Designing an antibody against a Micromonosporaceae carrier domain

How can an antibody grip a surface where charged side chains, which favor water, lie beside greasy ones, which favor burial? That is the problem at this site on a carrier domain-containing protein from Micromonosporaceae, where short helices and loops mix acids, an arginine, glycines and hydrophobic residues. None of these binders has been made or tested, and all structures and binding effects are predictions.

The target sequence, possibly one domain of the protein: MSIEVSHVLQVVLDAWERTLGIEGIHRDDNFFELGGDSITAIRMVPLISDATGADLGPMAVFDYPTPQGMAEGVVSLLESE

The starting antibody Fv: VH: EVQLVESGGGLVQPGGSLRLSCAASGFTFGGDSIHWVRQAPGKGLEWVASISGSGRSTSYADSVKGRFTISADTSKNTAYLQMNSLRAEDTAVYYCARLPLTDVGGVAVLHMYWGQGTLVTVSS VL: DIQMTQSPSSLSASVGDRVTITCRASQSISRFLAWYQQKPGKAPKLLIYSASNLQSGVPSRFSGSRSGTDFTLTISSLQPEDFATYYCQQGYDKPLTFGQGTKVEIK

Antibody residues carry H: or L: for the heavy or light chain and are numbered sequentially along each; unprefixed residues belong to the target. Each round is compared with the baseline, the best design so far.

1. What do H:S52T/H:D103Y, in CDR-H2 and CDR-H3, do to the starting design? Result: The pair is predicted to impair binding. H:Thr52 keeps serine's contact with Gly35 and adds Asp37, H:Tyr103 meets Met59 as aspartate did, and H:Leu101 reaches Pro58. These added contacts do not explain the setback, and both mutations are dropped.

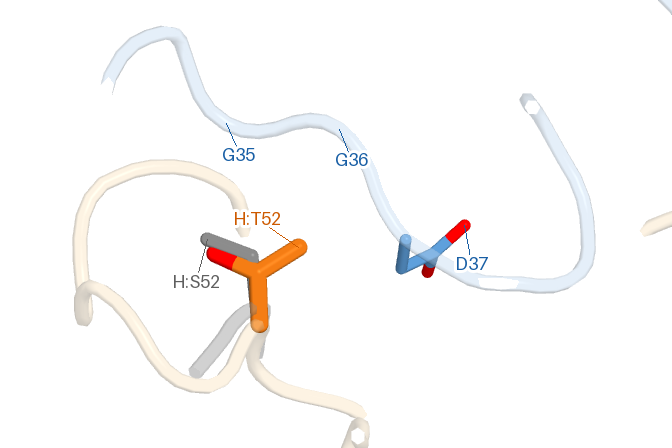
H:S52T beside Gly35, Gly36 and Asp37, with the old side chain gray, the new one orange and target residues blue. Dashes in these pictures mark polar contacts in a single prediction; a bond that most other predictions lack is treated as absent in the text.

2. Does a hydroxyl on a CDR-L1 ring, L:F32Y, matter? Result: Predicted binding is stronger, and L:Tyr32 joins the baseline. Both rings rest against Ile42, and no new hydrogen bond to the target appears. Tyrosine may suit a partly exposed position by keeping the hydrophobic contact while offering water a polar tip.

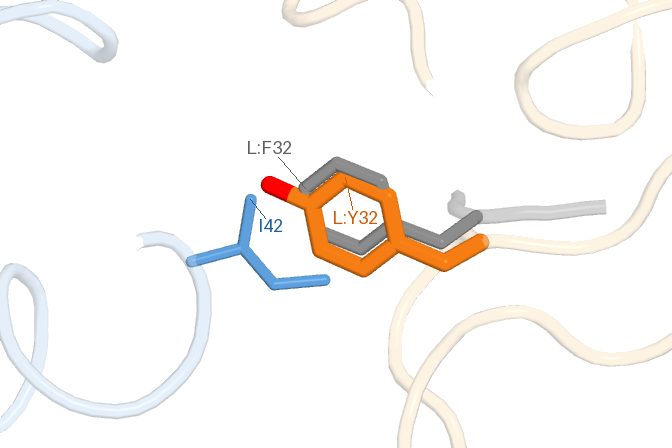
L:F32Y beside Ile42.

3. What if one aspartate loses its side chain and another grows longer, in H:D103G/L:D93E? Result: Predicted binding is essentially unchanged, so the baseline stays. H:Gly103 only grazes Met59, while L:Glu93 in CDR-L3 preserves the salt bridge to Arg43 and also lies against that residue. Either acid appears able to reach the arginine.

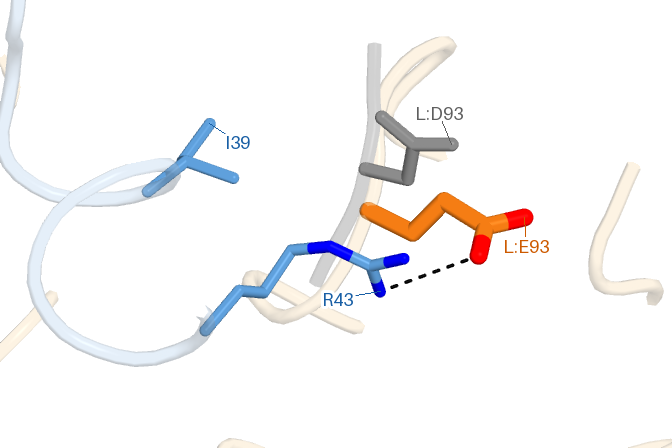
L:D93E near Ile39 and Arg43.

4. How does H:G30S/L:D93E/L:K94Y, in CDR-H1 and CDR-L3, fare? Result: The modelled interface improves, and all three mutations are kept. L:Lys94 formed a salt bridge with Asp37; L:Tyr94 instead hydrogen-bonds to it and lies against it, retaining the Ile39 contact. H:Ser30 newly brushes Phe32, and L:Glu93 maintains the Arg43 bridge. Tyrosine's ring and hydroxyl plausibly suit an acid beside a hydrophobic residue, though its contribution is not isolated.

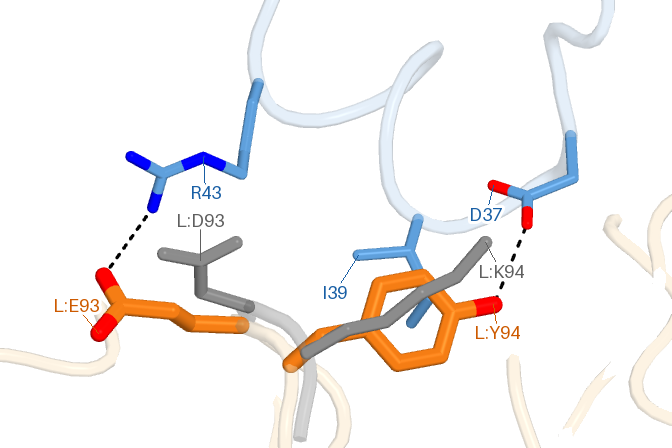
L:K94Y/L:D93E with Asp37, Ile39 and Arg43.

5. What follows from H:S54D/L:Y92H, in CDR-H2 and CDR-L3? Result: This is a much poorer predicted binder and is discarded. H:Ser54 hydrogen-bonded to the Phe32 backbone; aspartate bonds to the Gly35 backbone instead and sits against Glu33, where like charges may repel. L:His92 has only a faint version of tyrosine's Arg43 contact. The pose shifts, and L:Tyr94 no longer lies against Asp37.

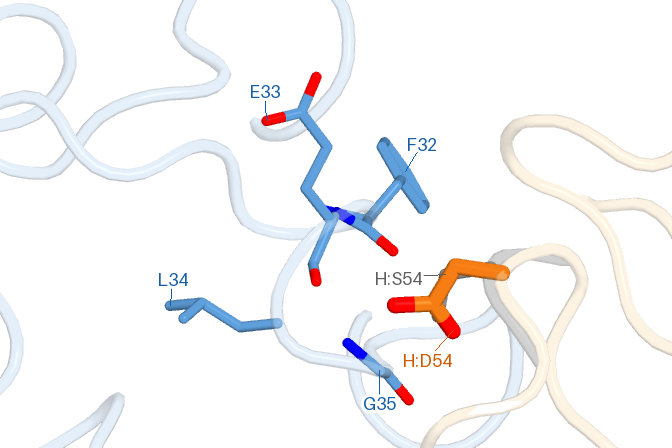
H:S54D beside Phe32, Glu33, Leu34 and Gly35.

6. What happens with H:T28L/H:P100A/H:D103G/L:G91L, spread over CDR-H1, CDR-H3 and CDR-L3? Result: The variant is predicted to bind more tightly and becomes the baseline. H:Leu28 stays off the target, H:Ala100 and L:Leu91 make the same glancing contacts as their predecessors, and H:Gly103 largely releases Met59.

Elsewhere, H:Ser30 settles against Phe32 and H:Gly31 gains backbone hydrogen bonding with Ser38. Meanwhile H:Leu99 loses its bond to Ser38, and the H:Ser33 contact with Asp37 and H:Leu110 contact with Ile42 fade. Removing a proline and adding a glycine may let the loops resettle, but no single mutation can be credited.

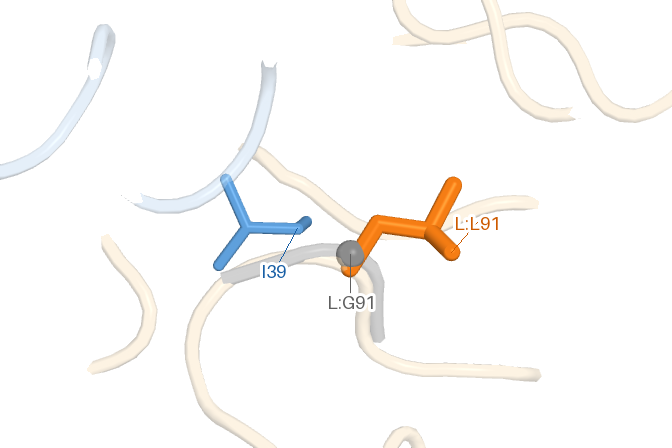
L:G91L near Ile39.

7. Where do two larger side chains and a charge reversal, H:G31Q/H:L99F/L:E93R, lead? Result: Predicted binding is far weaker, and the set is rejected. No reliable bound arrangement emerges, so only the old contacts offer clues. Glutamine might disturb H:Gly31's close approach to Ser38, phenylalanine might crowd H:Leu99's place against Ile39, and L:Arg93 would put a positive charge where glutamate paired with Arg43.

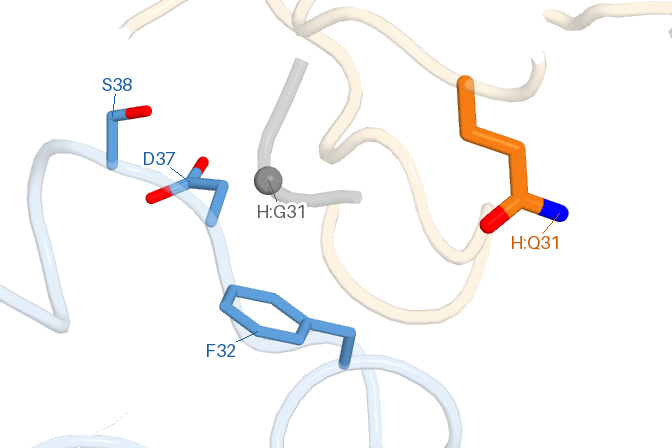
H:G31Q laid onto the earlier design's pose, near Phe32, Asp37 and Ser38.

8. What is the effect of H:S57L/L:Y92L/L:Y94D, in CDR-H2 and CDR-L3? Result: The modelled interface deteriorates sharply, and the baseline stands. H:Leu57 adds Leu20 to serine's Gly35 contact, L:Leu92 still meets Arg43, and H:Ser33 regains Asp37. However, L:Asp94 loses tyrosine's hold on Asp37 and scarcely reaches Ile39. Placing one acid near another is a likely cost.

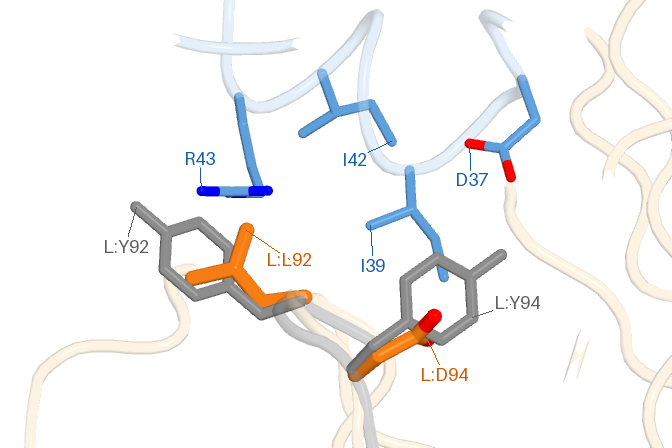
L:Y92L/L:Y94D with Asp37, Ile39, Ile42 and Arg43.

9. How does the smaller, more polar H:L101T behave in CDR-H3? Result: Predicted binding holds about level, and leucine stays. Threonine retains Ser38, Met59 and Phe62 as neighbors and hydrogen-bonds to Ser38, as leucine's backbone did, but gives up Ile42. H:Ala108 and H:Leu110 take up that contact, perhaps compensating. H:Ser57 also bonds to the Gly35 backbone, while L:Leu96 loses Ile39.

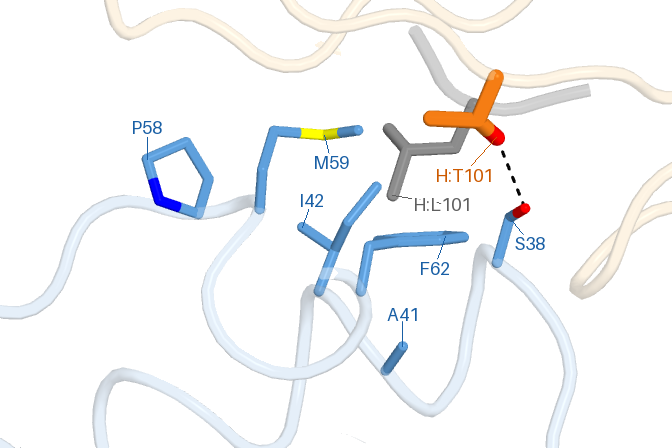
H:L101T among Ser38, Ile42, Met59 and Phe62.

10. What comes of enlarging a CDR-H3 residue and shrinking two in CDR-L3, with H:L110Y/L:L91V/L:Y94G? Result: The combination is predicted to impair binding severely and is set aside. The antibody cannot be placed dependably on the target. Both leucines had only skimmed Ile39 and Ile42, whereas glycine removes the whole side chain that engaged Asp37 and Ile39. That loss is a reasonable suspect, as is crowding by H:Tyr110.

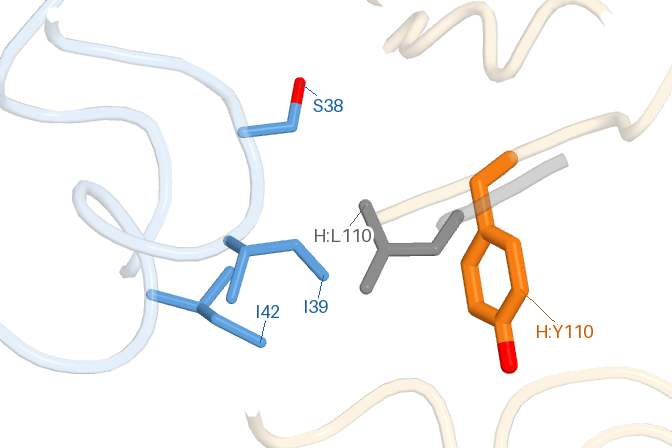
H:L110Y laid onto the earlier design's pose, near Ser38, Ile39 and Ile42.

11. How does the design respond to H:G31H/H:A108L/L:Q55E/L:Y94L? Result: It is predicted to bind far more weakly, so nothing is kept. H:His31 reaches Phe32 and Phe62 and still bonds to Ser38, but lacks glycine's backbone-to-backbone link. H:Leu99 gains Ser38, yet H:Ser30 leaves Phe32 and H:Leu101 loses Ile42 and Met59, suggesting displacement. L:Leu94 retains Ile39 but cannot offer Asp37 a hydroxyl. H:Leu108 meets Pro58 as alanine did, and position 55 in CDR-L2 remains off the target.

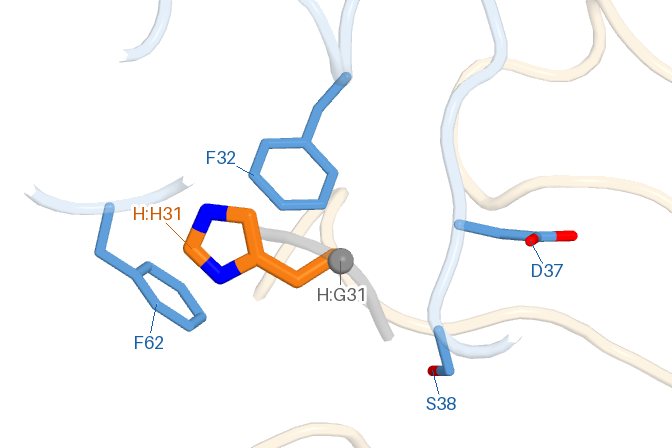
H:G31H with Phe32, Asp37, Ser38 and Phe62.

12. What do three hydrophobic substitutions, H:S52L/H:T102L/L:Y32M, bring? Result: A much poorer predicted binder emerges, and the baseline is unchanged. H:Leu52 trades Gly35 for Gly36 and Asp37, H:Leu102 skims Met59 as threonine did, and L:Met32 spreads from Ile42 to Ile39 and Arg43. H:Leu110 gains contacts and the L:Tyr92 backbone bonds to Arg43, but the L:Glu93 salt bridge and H:Leu101's bond to Ser38 disappear. Extra greasy contact may not repay those polar losses.

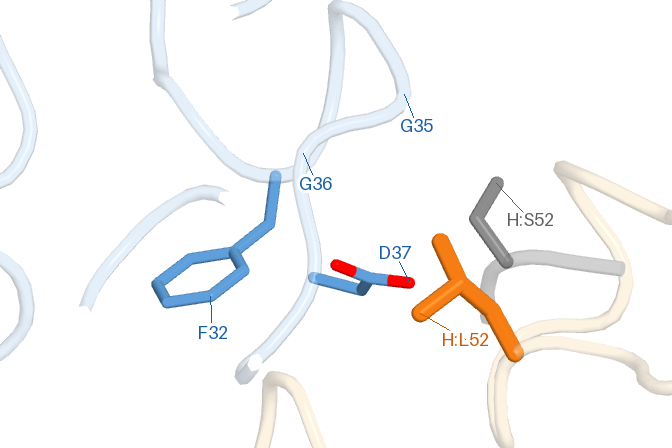
H:S52L beside Gly35, Gly36 and Asp37.

13. What about a ring in CDR-H3 and a positive charge in CDR-L3, H:L101F/L:Y94R? Result: The modelled interface is about as good as before, and the pair is not adopted. H:Phe101 keeps Ser38, Met59 and Phe62 and adds Asp37, Ala41 and Val61, but loses Ile42, which H:Leu110 picks up. Backbone hydrogen bonding to Ser38 thins. L:Arg94 forms a salt bridge with Asp37 and retains Ile39, apparently filling tyrosine's two roles.

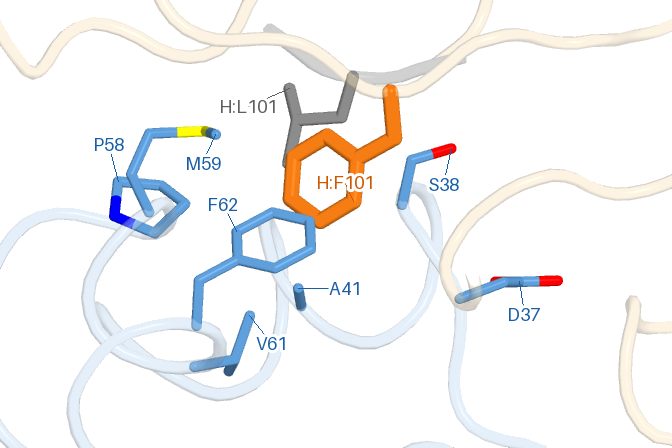
H:L101F among Ser38, Ala41, Met59, Val61 and Phe62.

14. How does H:G31S/H:R56S/H:L101I/L:Y94K compare? Result: Predicted binding is much weaker, and all four are dropped. H:Ser31 loses glycine's hydrogen bonding to Ser38, H:Ile101 loses both its Ser38 bond and Ile42, and H:Ser30 leaves Phe32. H:Ser56 keeps arginine's bond to the Glu33 backbone and adds Gly35, while L:Lys94 restores the original Asp37 salt bridge. The loosened hold on Ser38 may contribute, although the causes cannot be separated.

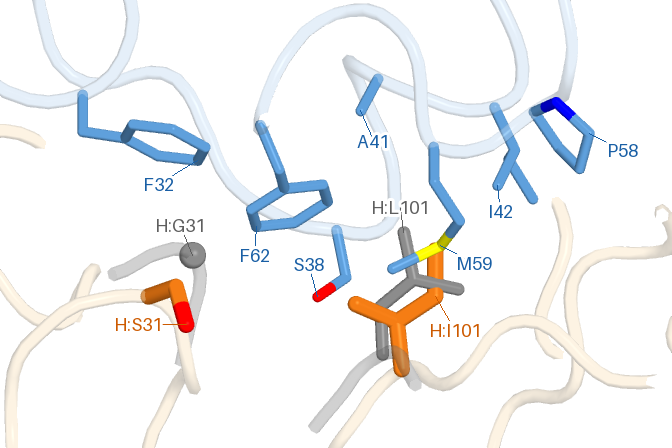
H:L101I/H:G31S with Phe32, Ser38, Ile42, Met59 and Phe62.

15. What happens when an isomer, a proline and an acid enter together, as H:L99I/H:L110P/L:Y32D? Result: The modelled interface deteriorates greatly, leaving the baseline in place. H:Pro110 sits closer to Ile39 and Ile42 than leucine did, but H:Ile99 has only a slight touch on Ile39, and L:Asp32 on Ile42. A short, charged side chain is probably a poor replacement for a ring against isoleucine.

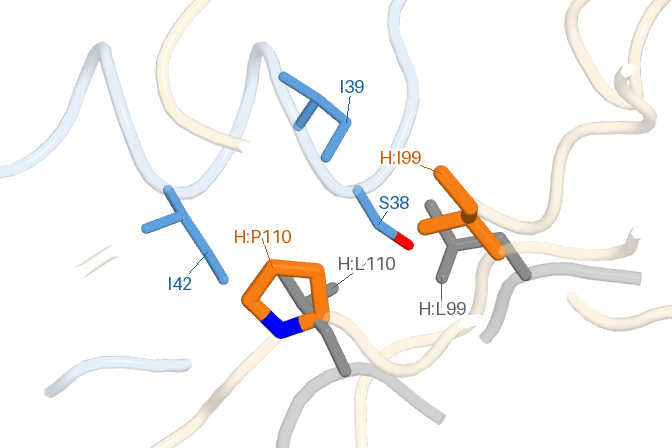
H:L110P/H:L99I near Ser38, Ile39 and Ile42.

16. What does a positive charge in CDR-H3, H:L99K, do on its own? Result: It is predicted to impair binding severely and is rejected. The model yields no trustworthy complex. Leucine lay against Ile39, so a likely explanation is that lysine brings a charge into a hydrophobic spot, where shedding water is costly.

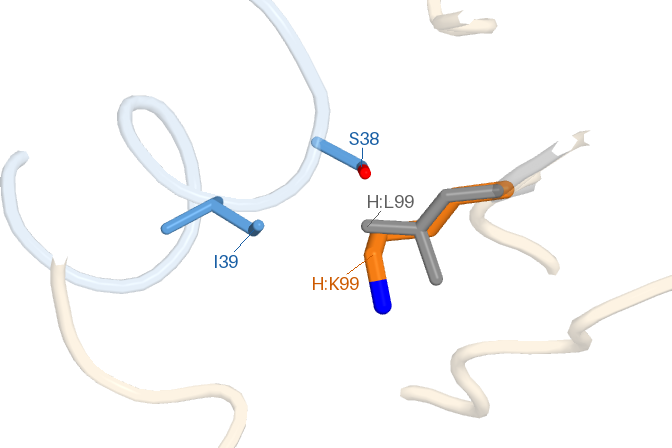
H:L99K near Ser38 and Ile39.

17. What changes with H:V109Q/L:R31E, in CDR-H3 and CDR-L1? Result: This is a better predicted binder, and both mutations are kept. Neither position touches the target consistently before or after, so contacts do not explain the gain. Altered overall charge or loop behavior is possible, but unproven.

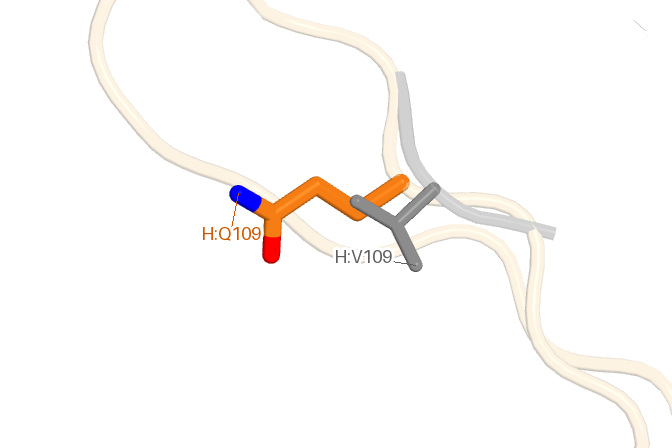
H:V109Q, with no target residue close enough to be drawn.

The best design comes from round 17 and carries H:T28L/H:G30S/H:P100A/H:D103G/H:V109Q with L:R31E/L:F32Y/L:G91L/L:D93E/L:K94Y. It is predicted to bind far more tightly than the start, with a confidently modelled interface.

Its sequence: VH: EVQLVESGGGLVQPGGSLRLSCAASGFLFSGDSIHWVRQAPGKGLEWVASISGSGRSTSYADSVKGRFTISADTSKNTAYLQMNSLRAEDTAVYYCARLALTGVGGVAQLHMYWGQGTLVTVSS VL: DIQMTQSPSSLSASVGDRVTITCRASQSISEYLAWYQQKPGKAPKLLIYSASNLQSGVPSRFSGSRSGTDFTLTISSLQPEDFATYYCQQLYEYPLTFGQGTKVEIK

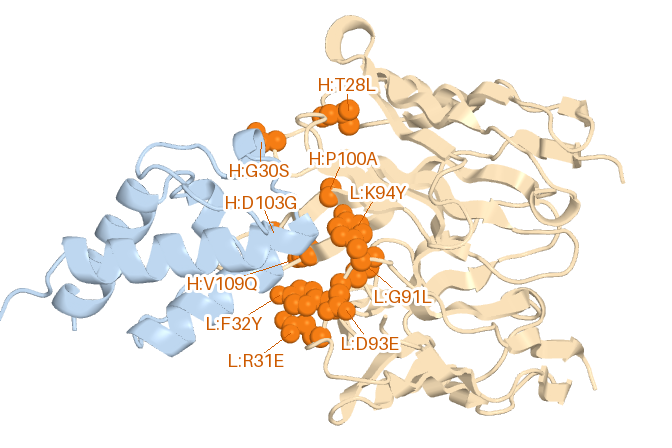
The whole final complex, with the target pale blue, the binder pale orange and side chains that differ from the start as orange spheres.

What does this target want? The predictions favor hydrophobic cover for its isoleucines: H:Leu99 and L:Leu96 against Ile39, and L:Tyr32 against Ile42. H:Leu101 spans Ser38, Ile42, Met59 and Phe62, with H:Ala108 on Pro58. Position H:101 allows some variety, since threonine, and phenylalanine paired with L:Arg94, left predicted binding about level.

Around that core, the predictions favor matched polar partners. Arg43 takes an acid at L:93, with L:Tyr92 alongside. At L:94, tyrosine serves both Asp37 and Ile39, and arginine may also do so. Small residues suit the stretch from Phe32 to Ser38: H:Gly31 bonds to Ser38, H:Ser54 to the Phe32 backbone, and H:Ser30 and H:Ser57 lie against Phe32 and Gly35.

The clearest thing to avoid is lysine at H:99. Evidence from combined mutations also argues against enlarging H:31 or H:52, placing acids at H:54, L:32 or L:94, and reversing the charge at L:93. Above all, the predictions give little reason to add contacts at the expense of the bonds to Ser38, Asp37 and Arg43.